# Mutating a minibinder against a DUF5615 domain-containing protein

The target is a DUF5615 domain-containing protein from Planctomycetota.

Target sequence: MRLLADAHISRGMVAFLESLNHDVLHAGALEPRLSDSAVLKLAAEQERVVLTADKDFGELVFRQLQPNSGVVLIRLTAASEAERLALFVRAWPAIERSAPGHFVVVADRTVRRTALP

Starting binder sequence: QLVSLEIKPTEPLNKKELAAKLKEAADEFKDLDPSVKKLVDEVLKENGDDFPDGVKKVKFRLEEAEDGSGLTLVVKVEYDGKIIEFIAFDDQ

All structures and binding outcomes here come from computation, and none has been measured.

## Round 1: E42→K and E85→L

In the starting binder, our first incumbent, E42 rests against target R109. Binder E85, on strand 4, pairs backbones with target R113 and forms a salt bridge to it.

Predicted affinity decreases sharply. The binder adopts a different pose, with K42 making no lasting contact and L85 against target A94, I95 and V104. Removing acids from an arginine-rich site plausibly undermines the original arrangement.

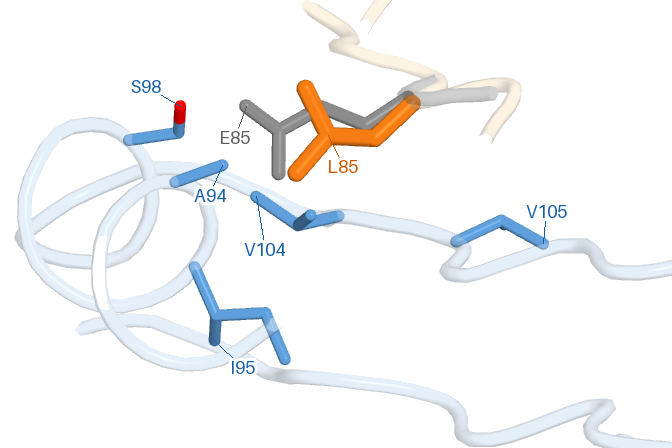
E85→L near target A94, I95 and V104, with the old binder laid onto the new pose (old side chain gray, new orange, target blue). Only one of the repeated predictions is pictured each time, with dashes for its possible hydrogen bonds; the text goes by what most predictions agree on, which may be fewer bonds.

## Round 2: E66→D and D90→Q

Both binder positions lie in loops. E66 forms a salt bridge with target R97, and D90 hydrogen-bonds through its backbone to target R90.

Predicted affinity holds steady, and the incumbent stays. D66 loses the bridge, which therefore seems dispensable. Q90 keeps the backbone bond, which needs no particular side chain.

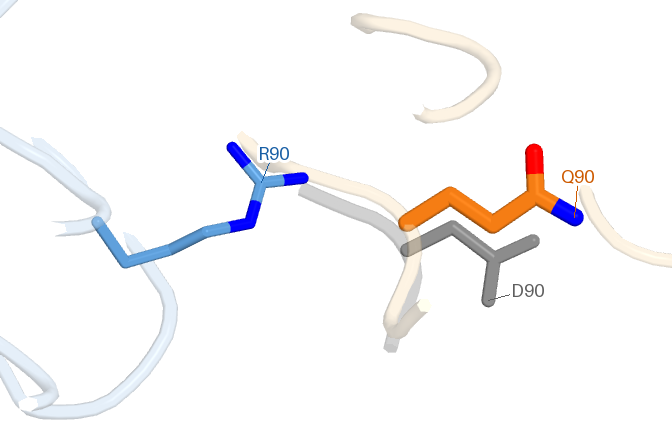
D90→Q beside target R90.

## Round 3: E66→D, F86→Y and I87→T

The change at the E66 bridge returns with two mutations in binder strand 4. There F86 packs against target R112, and I87 pairs backbones with target V111.

The modelled interaction is essentially unchanged, so nothing carries forward. The bridge disappears again, but Y86 preserves the aromatic packing and T87 the pairing. Threonine branches near the backbone, as isoleucine does, a shape that suits strands.

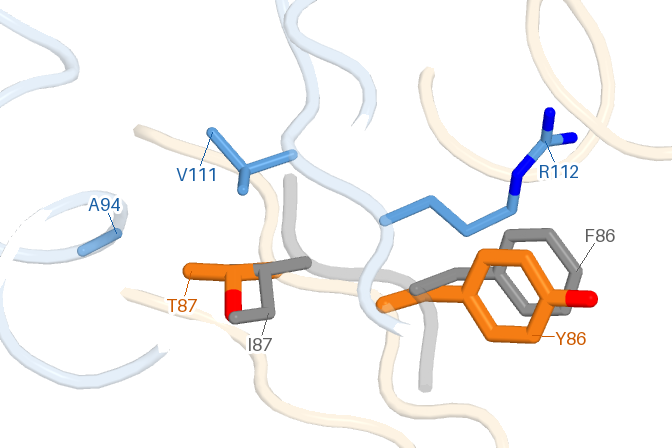
I87→T and F86→Y with target A94, V111 and R112.

## Round 4: D50→P and I84→Q

Both binder residues lean on target R112, I84 from strand 4 and D50 from helix 2, where it also makes a salt bridge.

The pair is predicted to diminish binding greatly. P50 loses contact, Q84 only grazes target R112 through T114, and binder E46 loses part of its hold on target A107 and R109. Proline may distort the helix, though its effect is not separated from that of Q84.

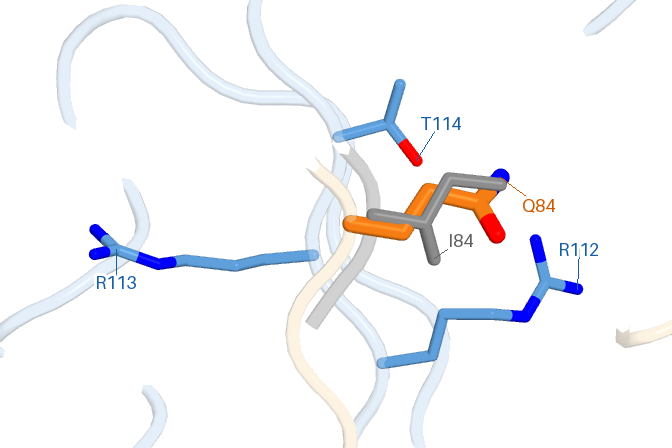
I84→Q near target R112, R113 and T114.

## Round 5: E46→Y and D50→E

E46, on binder helix 2, hydrogen-bonds to the backbone of target D108, R109 and T110, and to the T110 side chain. D50 bridges to target R112.

The modelled interaction gets much weaker. Y46 packs against the same stretch without the hydrogen bonds, and E50 touches R112 without a bridge. A carboxylate accepts bonds well from exposed backbone NH groups, a job a bulky ring probably cannot take over.

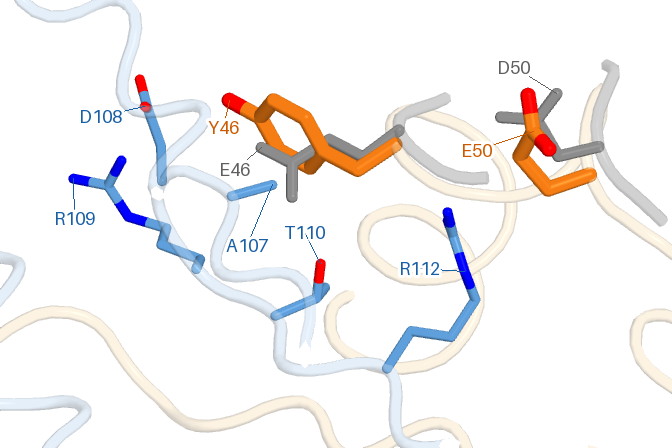
E46→Y and D50→E with target A107 through T110 and R112.

## Round 6: N47→S and E85→Q

Binder N47, on helix 2, hydrogen-bonds to target T110, while E85 holds target R113 by backbone pairing and a salt bridge.

Predicted affinity decreases steeply. The shorter S47 scarcely reaches T110. Q85 keeps the pairing but offers R113 only a neutral hydrogen bond in place of the bridge. Either loss could be responsible.

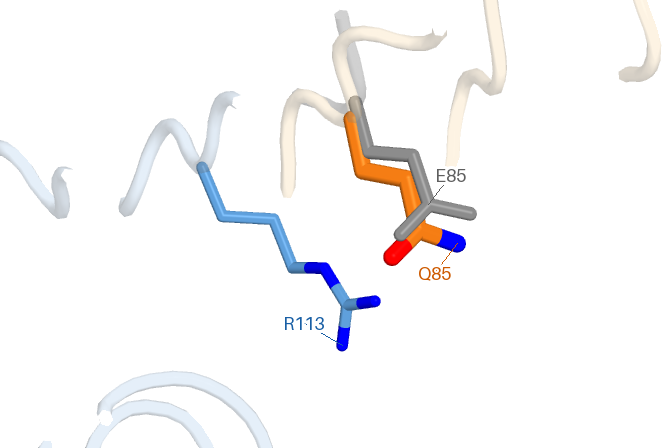
E85→Q beside target R113.

## Round 7: E46→R, D50→E and I84→Q

These mutations replace the binder acid that hydrogen-bonds to target D108 through T110, and two residues that contact target R112.

Together they are predicted to diminish binding severely. R46 gains a salt bridge with D108, and Q84 a hydrogen bond to target T114, but the original bonds at 46 and the bridge at 50 vanish. Matching the charge of D108 seems a poor trade for bonding to the backbone around it.

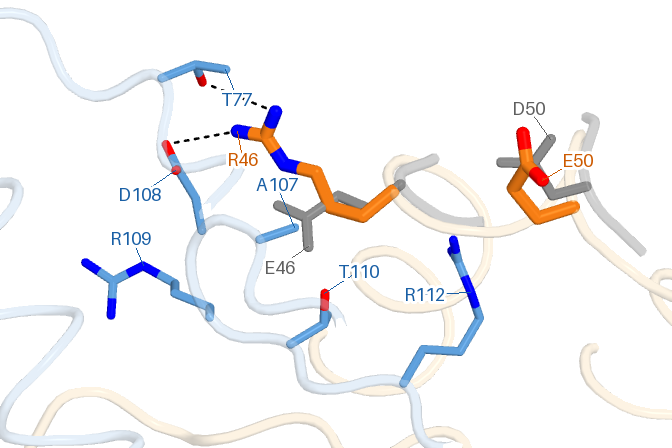
E46→R and D50→E with target A107 through T110 and R112.

## Round 8: E42→S and I87→P

Binder E42 lies against target R109 from helix 2, and I87 pairs backbones with target V111.

The modelled interaction gets far weaker. The contacts do not explain why, since S42 still touches R109 and P87 keeps a backbone bond to V111. Proline is a reasonable suspect because it lacks a backbone NH and fits poorly in paired strands.

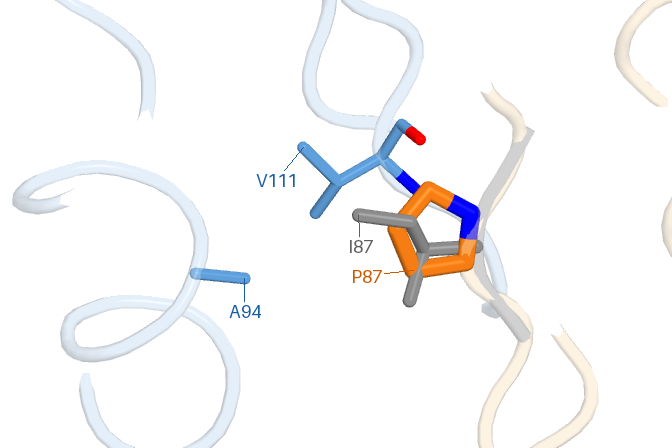
I87→P near target A94 and V111.

## Round 9: E46→A, E66→A and F86→H

In the incumbent, E46 bonds to target D108 through T110, E66 bridges to target R97, and F86 packs against target R112.

A large decrease in predicted affinity follows. A46 merely touches T110, binder N47 shifts its hydrogen bond from T110 to R112, and H86 still packs. A66 loses its bridge, but that was tolerated earlier, so suspicion falls mainly on position 46.

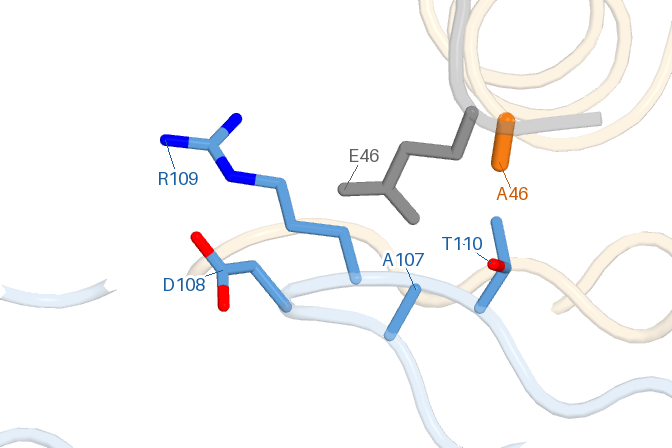
E46→A near target A107 through T110.

## Round 10: E46→G, I84→S and D90→N

The binder side chains replaced here are E46, bonded to target D108 through T110, I84, resting on target R112, and D90, whose backbone bonds to target R90.

Predicted affinity decreases heavily. G46 only brushes target A107, S84 trades its packing for a hydrogen bond to target T114, and N90 keeps the backbone bond. Glycine supplies no carboxylate and may also loosen the helix.

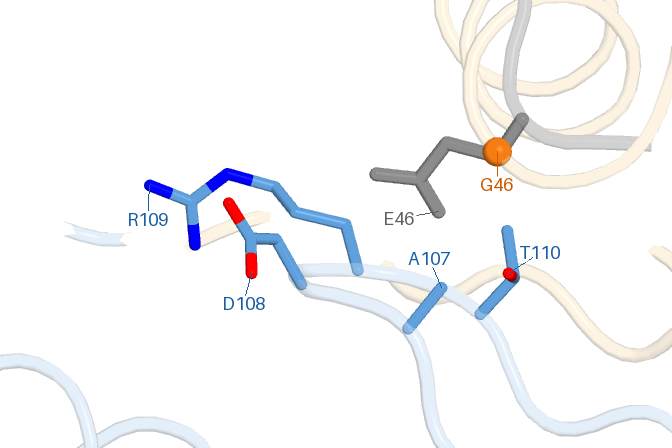
E46→G near target A107 through T110.

## Round 11: E42→Q and E46→G

Both glutamates of the binder touch target R109, and E46 also hydrogen-bonds to the backbone there.

The modelled interaction gets considerably weaker. Q42 retains its packing, whereas G46 makes no stable contact. The recurring loss of the E46 bonds is the simplest explanation, although that position is never mutated alone.

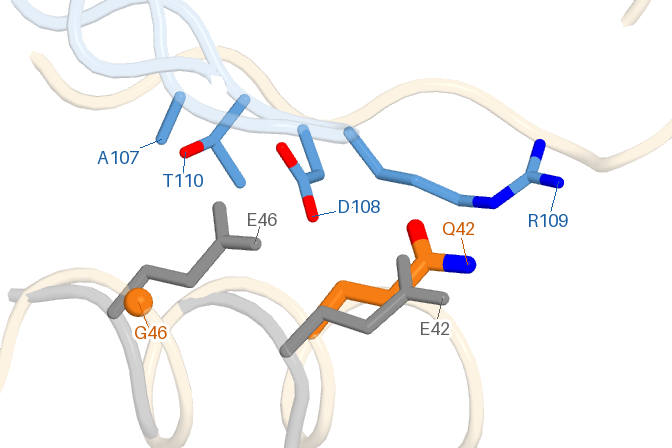
E46→G and E42→Q near target A107 through T110.

## Round 12: D50→G and Q92→R

Binder D50 bridges to target R112, and the terminal Q92 rests on target R90.

Predicted affinity barely moves, and the starting design remains the incumbent. G50 hardly touches R112 and R92 loses contact, while binder N47 gains a hydrogen bond to R112. The D50 bridge appears optional, suggesting that its loss alone does not explain rounds 4, 5 and 7.

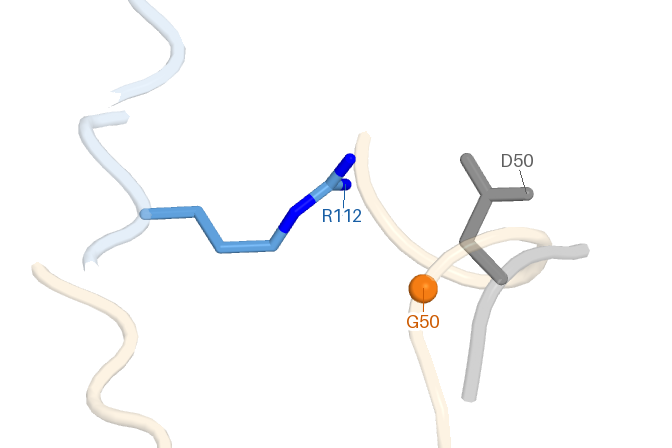
D50→G beside target R112.

## Round 13: E42→S and V77→A

Binder E42 packs against target R109. V77, on binder strand 3, has no regular contact with the target.

Predicted affinity increases, and both mutations enter the new incumbent. S42 still meets R109, A77 stays off the interface, and binder N47 adds a hydrogen bond to target R112. Smaller side chains might let the helix settle differently, but neither mutation can be credited alone. The result also strengthens the case against proline in round 8.

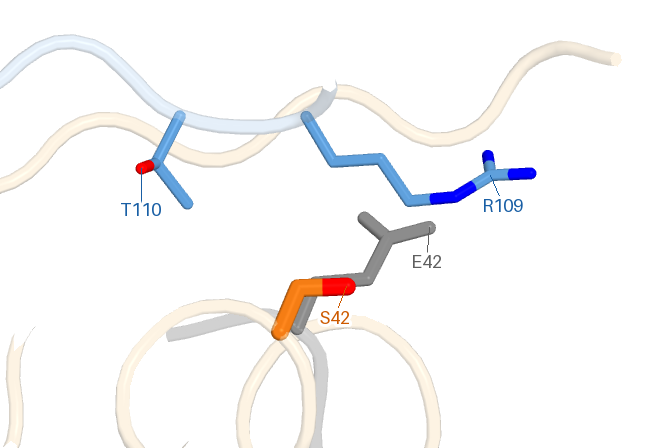
E42→S near target R109 and T110.

## Round 14: E46→D, I87→L and A88→S

In the new incumbent, E46 hydrogen-bonds to target R109 and T110, I87 pairs with target V111, and A88 lightly touches R109 and T110.

The modelled interaction gets weaker, and the mutations are dropped. D46 keeps the hydrogen bonds but stops packing against target D108 and R109. L87 and S88 keep their predecessors' contacts, yet binder F89 loses its backbone bond to R109 and its packing on target A91. A shorter acid or a subtly shifted strand could account for this.

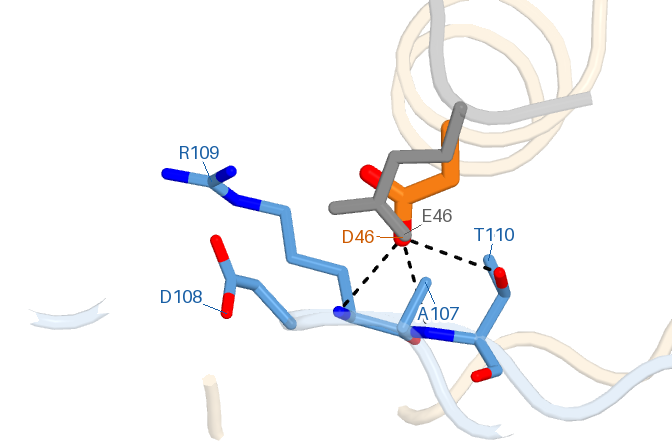
E46→D near target A107 through T110.

## Round 15: A25→Q, I84→A and I87→T

A25, on binder helix 1, makes no sustained target contact. I84 packs against target R112, and I87 pairs with target V111.

No clear change in binding is predicted, so the incumbent stands. Q25 stays off the target and T87 keeps the pairing. A84 leaves R112, which binder N47 now packs against. A large side chain at 84 seems unnecessary here.

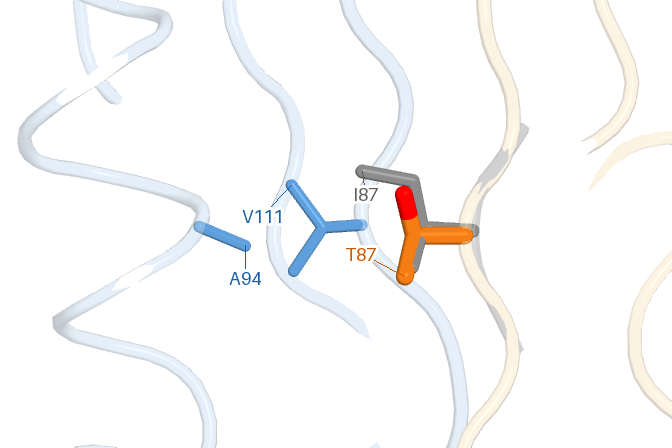
I87→T near target A94 and V111.

## Round 16: Q1→P, D50→Y and I87→T

Binder Q1 has no persistent target contact, D50 bridges to target R112, and I87 pairs with target V111.

This combination is predicted to boost binding, and all three mutations join the incumbent. Y50 and binder N47 pack against R112, T87 keeps the pairing, and P1 stays clear of the target. An aromatic ring can lie favorably against arginine's flat, charged end, and earlier rounds with T87 were neutral. That makes Y50 a plausible contributor, though it is not isolated.

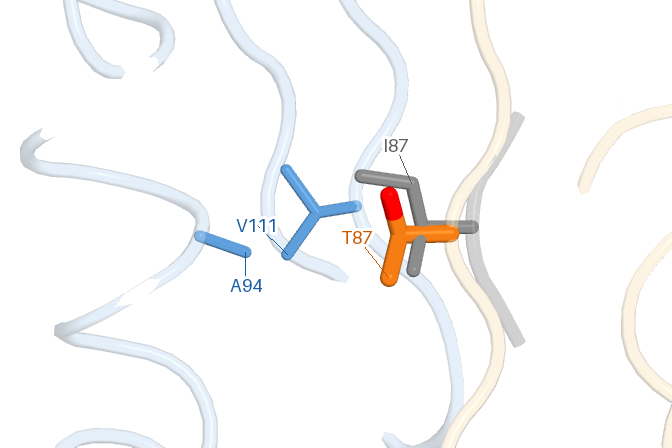
I87→T beside target A94 and V111.

## Round 17: E66→M, I84→M and A88→F

Binder E66 now only skims target P93. I84 packs against target R112, and A88 grazes target R109 and T110.

Predicted affinity decreases markedly, and the incumbent is kept. M66 makes no lasting contact, M84 still meets R112, and F88 presses on T110. Binder E46 gains a salt bridge with R109 but loses its packing on target A107. The new ring may crowd the helix out of its preferred position.

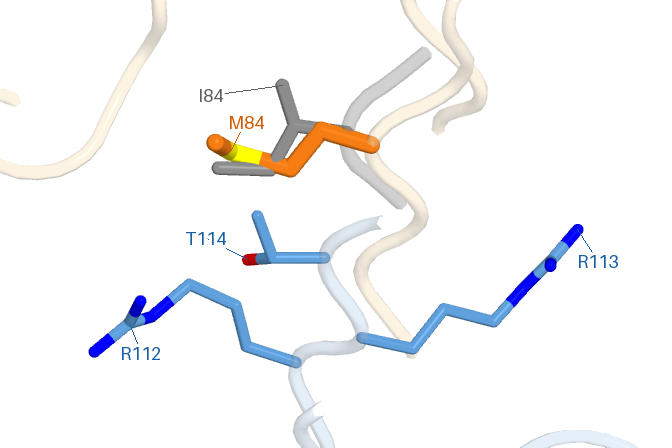
I84→M near target R112, R113 and T114.

## The final design

The best design is the round 16 incumbent, carrying Q1→P, E42→S, D50→Y, V77→A and I87→T. Its predicted affinity is far higher than that of the starting binder, and its interface is modelled with confidence.

Final binder sequence: PLVSLEIKPTEPLNKKELAAKLKEAADEFKDLDPSVKKLVDSVLKENGDYFPDGVKKVKFRLEEAEDGSGLTLVVKAEYDGKIIEFTAFDDQ

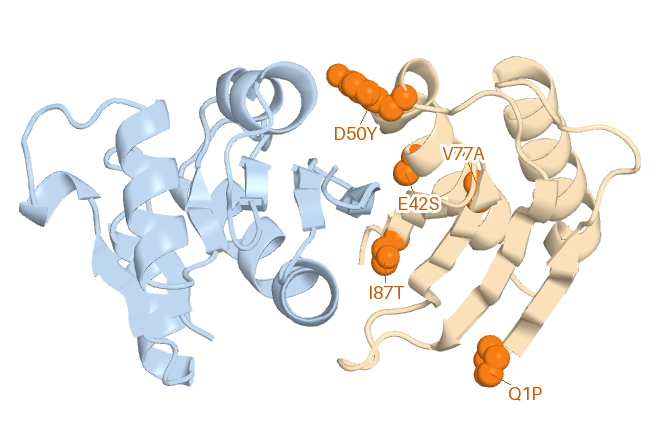
The final complex, with the target pale blue, the binder pale orange and the side chains that differ from the start as orange spheres.

## What this target wants from a binder

The predictions favor a binder strand paired with target R109 through R113, with a helix alongside. On the strand, they favor glutamate at 85 to bridge to target R113, an aromatic residue at 86 against target R112, threonine or isoleucine at 87, and a small residue at 88. Binder F89 packs against target R90, A91, A94, T110 and V111, and binder D91 bridges to R109, though neither is tested by mutation.

On the helix, the most consistent preference is for glutamate at 46, bonding to the target backbone despite the nearby negative charge of target D108. The best model also has serine at 42, asparagine at 47 bonded to T110 and R112, and tyrosine at 50 against R112. The salt bridges from binder positions 50 and 66 appear expendable.

Because mutations always come in groups, the warnings are inferences. The predictions disfavor replacing binder E46, removing the charge at 85, shortening N47, and placing lysine at 42, proline at 50 or 87, or a bulky ring at 88.